Designing a minibinder against a DUF2383 domain

The target is a DUF2383 domain-containing protein from Methylococcaceae. Its site is mostly helical, with a loop and a hydrophobic patch at one end and a run of charged side chains beyond them. All structures and binding effects described here come from computation, and none is a laboratory measurement.

Target sequence: MRNFEQVKDVLDHGKALHDQIRNYYETLKQQADNSQIRLKMALDYLSRHEDEQKEMLERFEENARSAILDTWLQFAPSDHVEELLANAAPRPDMTVDEVVKMACAFDDALVTLYKEAAAEMDDPKARDVFNNLAEASEKEKQRIIRDTQQMLHEI

Starting binder, 65 residues: MTKREENRNELIFLKYEFKASAKELIDALRRSDVSIEKRIKKLEKFIESYEALKKLIEKIAREAQ

Predicted structure:
């Protein structure tokens, strides 16, 4: 059980979770038949979205002051994303609606993760980092829904 | 699926990938906090998407002869 983490360790964990989620979408995309063009496009969008989120965290770590990144917290991270992935058996008959719902569930799990990290921070600057990440994850749910609807409307 | 339907679906997907990779490249070029290495990777992905789309168009043209 992990009892001690720095802010940078939580961000590294977030990047690893985005990689795991992206791999899940890539696996589903690989399994999807070419006749399921709408599903394949939605999965490709979701995969690119996860890369974008990972890259955002990378840029934050590259540009943040070491004082913030090195801030300690006692945090045992929730396993909600890992649980979703463990229970999400890929199925060849998945629908667009089902994968979008899963994407929203992953974002909800990330909101929970970042809110829990924020609750363990005494330092207000470090707390703000996690509150901002939680808010961004909440906003990405609406963006995913909007973007997939618009993208698939065009075909 | 027919060959015609397969080509149509592949064309739809490759056009989407071309537009998506172009957007990612443009976004990376506009941001001051994106490294040169990252920008080069986005450019390489864009070029790959262009080459894939071009190859499909040439294949379809040959099949129409």
């Amino acid at each position: 059980m992990r009892n001690f983490e720095q802010v940078k360790d939580v961000l590294d964990h977030g990047k690893a979770l985005h990689d795991q989620i992206r791999n899940y979408y890539e696996t589903l995309k690989q399994q999807a038949d070419n006749s399921q063009i709408r599903l394949k496009m939605a999965l490709d969008y979701l995969s690119r979205h996860e890369d974008e989120q990972k890259e955002m965290l990378e840029r934050f770590e590259e540009n943040a002051r070491s004082a913030i990144l090195d801030t300690w917290l006692q945090f045992a991270p929730s396993d909600h994303v890992e649980e979703l992935l463990a229970n999400a058996a890929p199925r060849p008959d998945m629908t667009v609606d089902e994968v979008v719902k899963m994407a929203c569930a992953f974002d909800d799990a990330l909101v929970t993760l970042y809110k829990e990290a924020a609750a363990e921070m005494d330092d207000p600057k470090a707390r703000d980092v996690f509150n901002n990440l939680a808010e961004a994850s909440e906003k990405e749910k609406q963006r995913i829904i909007r973007d997939t609807q618009q993208m698939l409307h065009e075909i | 699926m027919t060959k015609r339907e397969e080509n149509r679906n592949e064309l739809i997907f490759l056009k989407y990938e071309f537009k998506a990779s172009a957007k990612e490249l443009i976004d990376a070029l506009r941001r001051s906090d994106v490294s040169i290495e990252k920008r080069i990777k986005k450019l390489e992905k864009f070029i790959e998407s262009y080459e894939a789309l071009k190859k499909l168009i040439e294949k379809i043209a040959r099949e129409a002869q």

The binder's first helix runs past the target's loop residue N34, over I37 and M41, and on to D44 and R48. Its connecting loop meets the target's R59, and its second helix faces the target's E55 and E58. Each step changes the binder and is compared with the current lead, the best design so far, which at first is the starting one.

Problem. Binder N9 hydrogen-bonds to the backbone of target N34 and rests against I37, while binder R31 lies against the like-charged target R59. What do N9→Q and R31→Y do together?

Solution. Computed binding goes down sharply, and the variant cannot be placed reliably on the target. Glutamine's extra carbon may put its amide out of register with the backbone, but the tyrosine could also be responsible.

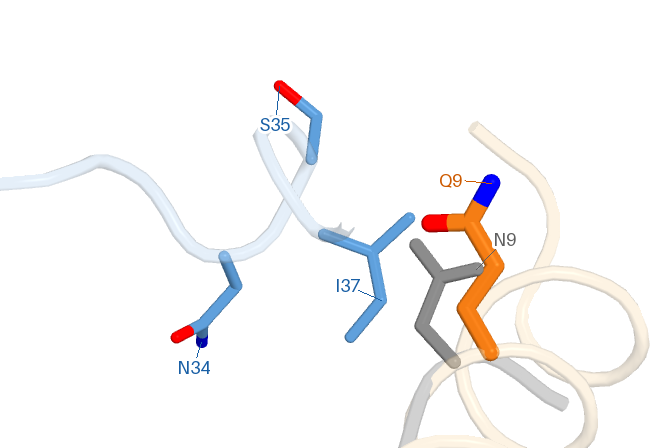
N9→Q beside target N34, S35 and I37, with the old side chain gray, the new one orange and target residues blue. Here and below, any dashes link polar atoms that lie close in one sampled model; the text counts only contacts that most of the models share.

Problem. Binder I12 leans on target I37, and binder K23 has no lasting contact. How does I12→F with K23→E fare?

Solution. The pair is predicted to be very damaging, leaving no trustworthy model of the complex. A rigid ring may not fit where isoleucine did, though neither change is tested alone.

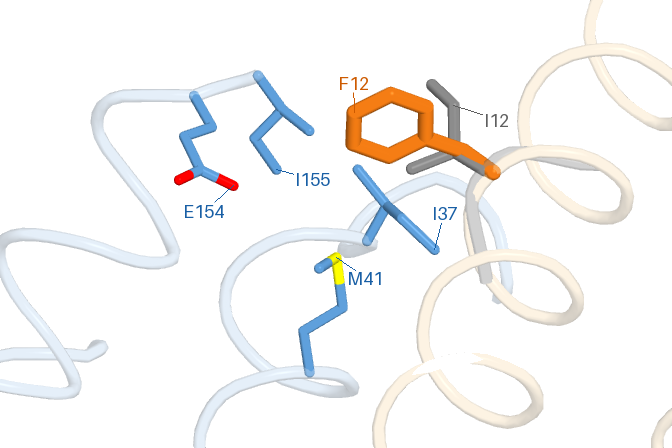
I12→F, overlaid on the current lead's pose, with target I37, M41, E154 and I155.

Problem. Binder F13 sits against target I37, K40, M41 and D44. What follows from F13→Y?

Solution. Computed binding goes up, and this becomes the current lead. Y13 keeps the same packing and adds a hydrogen bond to target D44, while binder S21 gains one to target R48. Tyrosine plausibly suits a spot where a hydrophobic patch meets charged side chains.

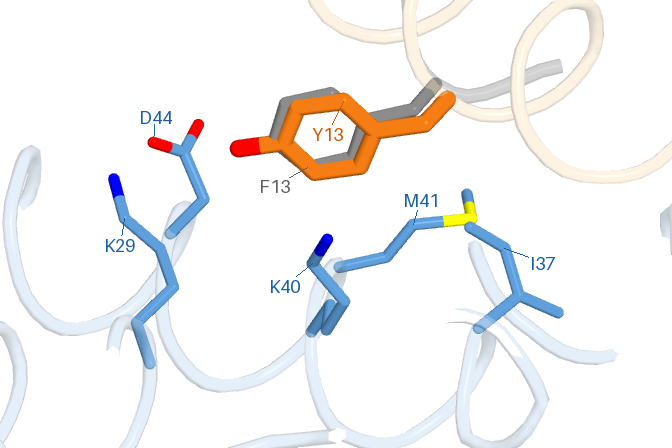
F13→Y among target K29, I37, K40, M41 and D44.

Problem. Binder Y13 has the contacts just described, A20 touches target R48, and K23 is now near target R143. What comes of Y13→F, A20→I and K23→E?

Solution. The set is predicted to be strongly damaging, and the binder's placement becomes uncertain. Losing the hydroxyl or crowding R48 could explain it. Glutamate ought to complement the target's R143, but any benefit is hidden here.

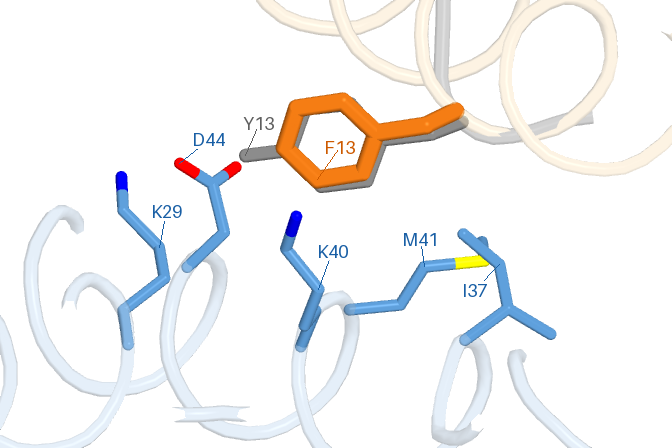
Y13→F with target K29, I37, K40, M41 and D44.

Problem. Binder N9 still bonds to the backbone of target N34 and touches I37. What is the effect of N9→E alone?

Solution. Computed binding goes down steeply, with no dependable pose. Asparagine can donate a hydrogen bond to a backbone carbonyl, whereas charged glutamate cannot and is also longer. A requirement for a short amide would fit both this result and the earlier glutamine variant.

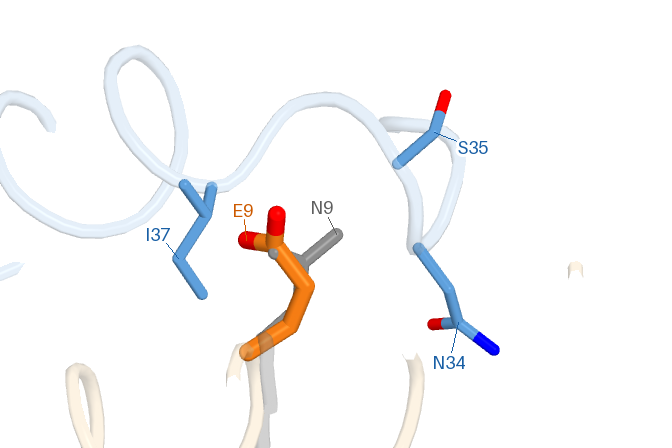
N9→E beside target N34, S35 and I37.

Problem. Binder V34, in the connecting loop, only grazes target R59. How does V34→R compare?

Solution. It is predicted to be tolerated, and the current lead stays. The arginine forms a salt bridge with target E55 but also lies against the positive R59, so attraction and repulsion may cancel. Binder I12 picks up a contact with target I155.

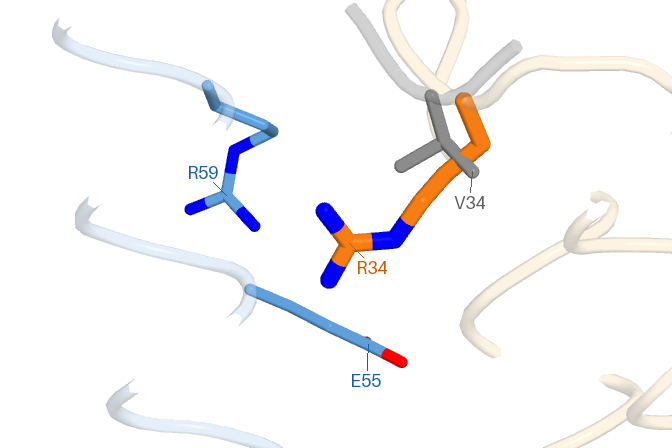
V34→R with target E55 and R59.

Problem. Binder K19 makes no persistent contact, and binder K38 forms a salt bridge with target E58. What happens with K19→A and K38→T?

Solution. The pair is predicted to be advantageous, and both changes are carried forward. A19 stays clear of the target and T38 just brushes target E55. Binder N9 gains packing against target N34, while Y13 loses its hydrogen bond to D44. These contacts do not readily explain the gain. Alanine may favor the helix, but its effect is not isolated.

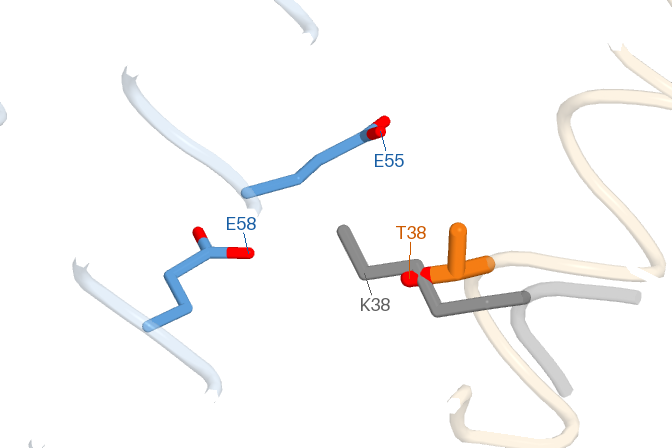
K38→T with target E55 and E58.

Problem. Binder E6 lightly touches target N34, N9 bonds to that residue's backbone, and T38 skims target E55. What do E6→R, N9→E and T38→Q produce?

Solution. Computed binding goes far down, and no reliable complex emerges. N9→E had this effect by itself earlier, so it is the likely cause, and little can be learned about the other two changes.

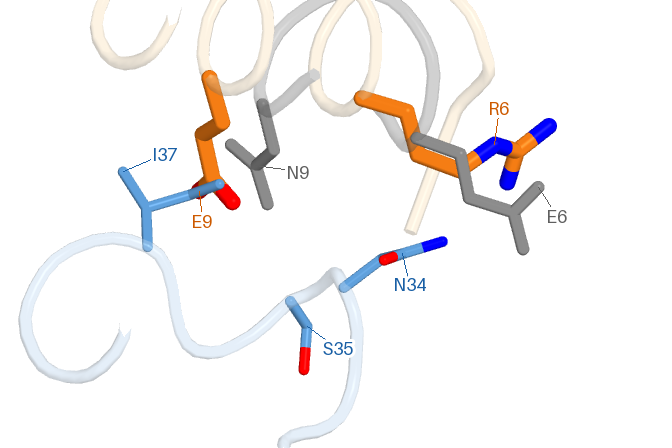
N9→E and E6→R near target N34, S35 and I37.

Problem. Binder E6 is at the edge of target N34, and I12 rests on target I37. Where do E6→D and I12→V take the design?

Solution. They are predicted to be highly damaging. Yet D6 touches and hydrogen-bonds to target N34, and V12 still reaches I37, so the contacts offer no clear explanation. Valine may fill the space less well and is a poorer helix former, but either change could be at fault.

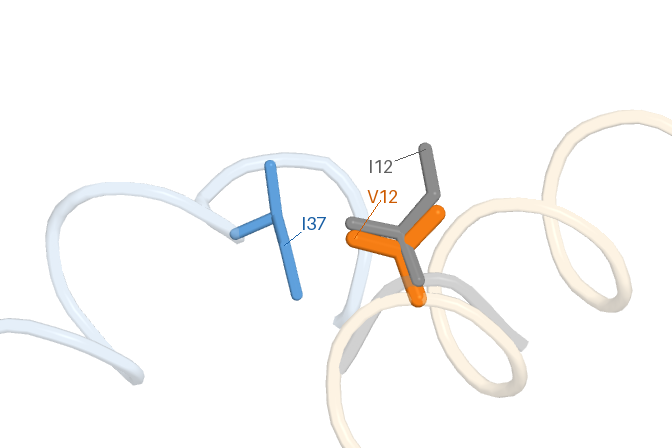
I12→V with target I37.

Problem. Binder I12 contacts target I37, while binder E17 and K45 sit near like charges, the target's D44 and R48 respectively. What is the result of I12→A, E17→Q and K45→M?

Solution. Computed binding goes down heavily. Q17 hydrogen-bonds to target D44, M45 grazes R48, and binder K41 gains a salt bridge with target E55. However, A12 loses hold of I37, and binder Y16 loses its hydrogen bond to D44. Those losses may outweigh the relief of charge repulsion.

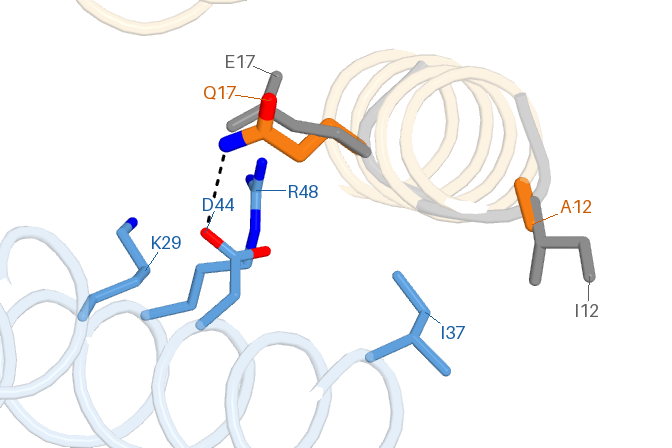
E17→Q and I12→A with target K29, I37, D44 and R48.

Problem. Binder E17 is close to target D44, and S21 hydrogen-bonds to target R48. How do E17→V and S21→T turn out?

Solution. They are predicted to be tolerated and are not kept. V17 lightly touches target D44 and R48, and T21 only brushes R48. Binder Y16 loses its bond to D44, and K45 is no longer close to R48. Less repulsion may offset the lost hydrogen bonds.

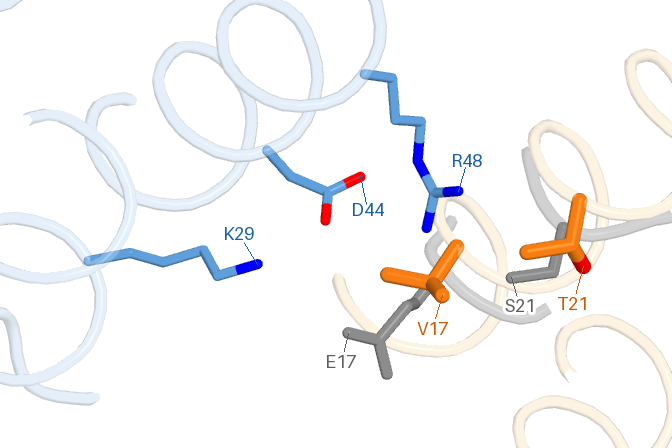
E17→V and S21→T with target K29, D44 and R48.

Problem. In the current lead, binder Y13 lies against target K40 and M41. What does Y13→F do on its own?

Solution. It is predicted to be severely damaging, although F13 touches target I37, K40, M41 and D44. The preference for tyrosine agrees with the earlier F13→Y step. The hydroxyl evidently matters to the prediction, but the contacts do not show why, since this lead lacks the Y13 bond to D44.

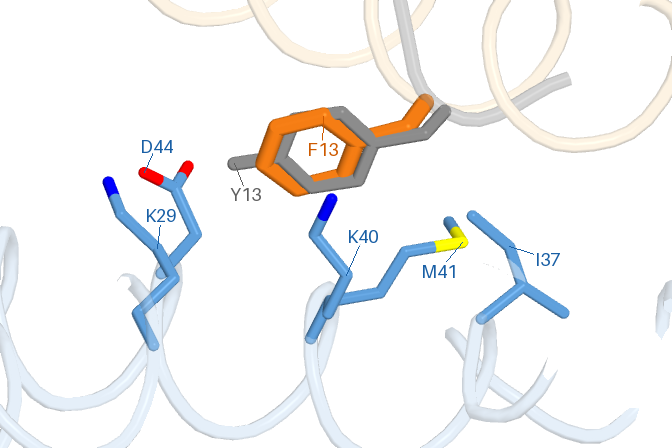
Y13→F among target K29, I37, K40, M41 and D44.

Problem. With binder Y13 again resting on target K40 and M41, what about Y13→W?

Solution. Computed binding goes down by a wide margin. W13 contacts target I37, K40, M41 and D44, but binder M1 leaves target N34, N9 leaves I37, and S21 loses its bond to R48. Binder K23 also approaches the positive target R143. The larger ring probably shifts the helix, disturbing contacts on both sides.

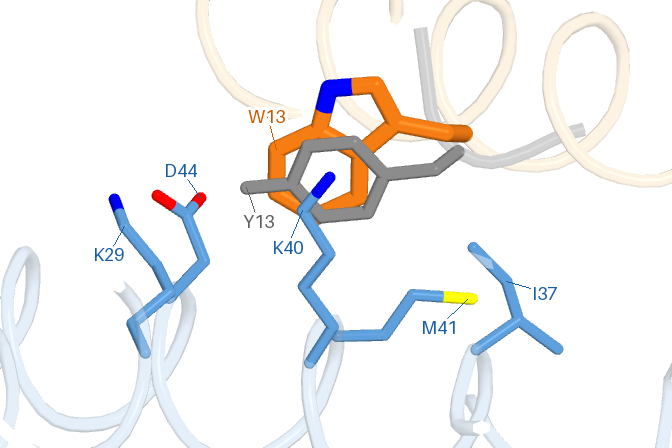
Y13→W among target K29, I37, K40, M41 and D44.

Problem. Binder E10 skims target N34, S21 hydrogen-bonds to target R48, and T38 grazes target E55. What follows from E10→N, S21→D and T38→R?

Solution. Computed binding goes up, and all three changes enter the current lead. N10 hydrogen-bonds to target N34, D21 forms a salt bridge with R48, and R38 pairs with E58 and E62. Binder Y13 regains its bond to target D44, while N9 loses its packing on N34. Each new side chain complements its neighbors, which may explain the gain, but none can be credited separately.

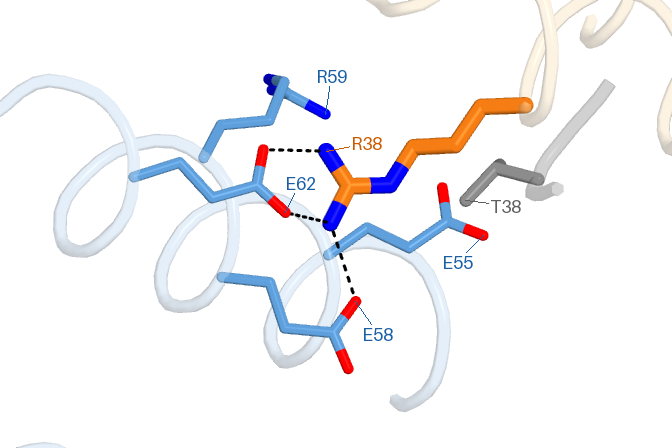
T38→R with target E55, E58, R59 and E62.

Problem. Binder E6 makes slight contact with target N34, and E17 remains near target D44. What do E6→S and E17→Q bring?

Solution. The pair is predicted to be tolerated, leaving the current lead in place. S6 hydrogen-bonds to target N34 as binder N10 stops doing so, which looks like an even exchange. Q17 only brushes target D44 and R48.

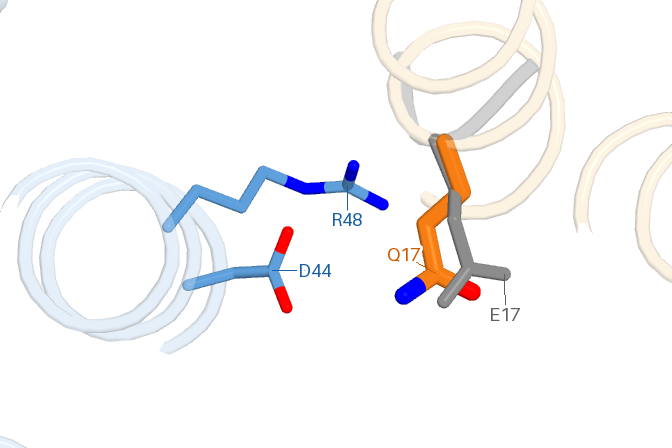
E17→Q with target D44 and R48.

Problem. Binder E17 still faces the like charge of target D44. What does E17→Q do by itself?

Solution. Computed binding is essentially unchanged, and the change is not kept. Q17 lightly touches target D44 and R48, and binder Y13 loses its hydrogen bond to D44. Either the repulsion costs little or the lost bond offsets its removal.

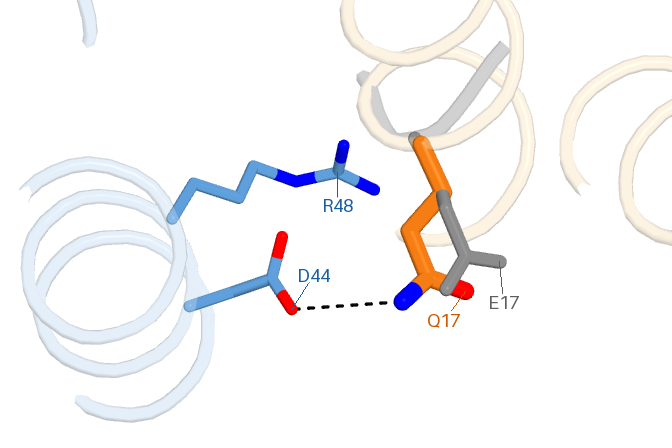
E17→Q beside target D44 and R48.

The best design carries E10→N, F13→Y, K19→A, S21→D and K38→R. Its interface is modelled with confidence, and its computed binding is far above that of the start.

Final binder: MTKREENRNNLIYLKYEFAADAKELIDALRRSDVSIERRIKKLEKFIESYEALKKLIEKIAREAQ

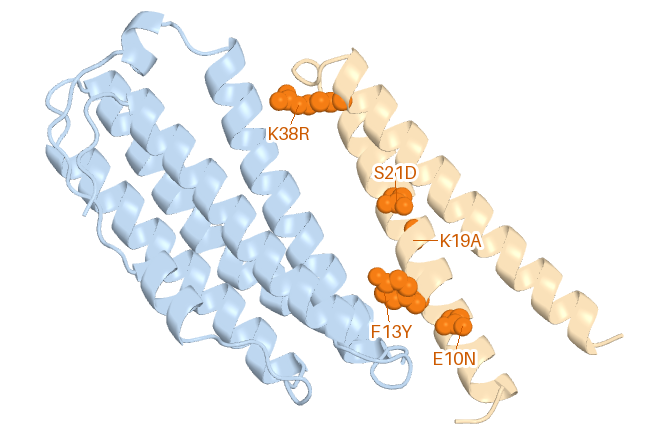
The whole final complex, with the target pale blue, the binder pale orange and side chains that differ from the start as orange spheres.

For this target, the predictions favor a short amide at binder position 9, bonded to the backbone of target N34, and tyrosine at 13, lying over I37, K40 and M41 within reach of D44. Isoleucine at binder position 12 seems worth keeping, though it is only ever changed alongside other residues. Binder Y16, never varied, contacts target M41, D44, Y45 and M151.

Around this core, the favored design uses complementary polar side chains: binder N10 for target N34, acidic D21 and E24 for target R48, D33 for target R59, and basic R38 and K42 for the target's E55, E58 and E62. Binder positions 17 and 34 appear more forgiving.

The predictions argue against glutamate at binder position 9 and phenylalanine or tryptophan at 13, and less directly against glutamine at 9 or resizing 12. They also show that an added contact or a removed like charge need not raise computed binding.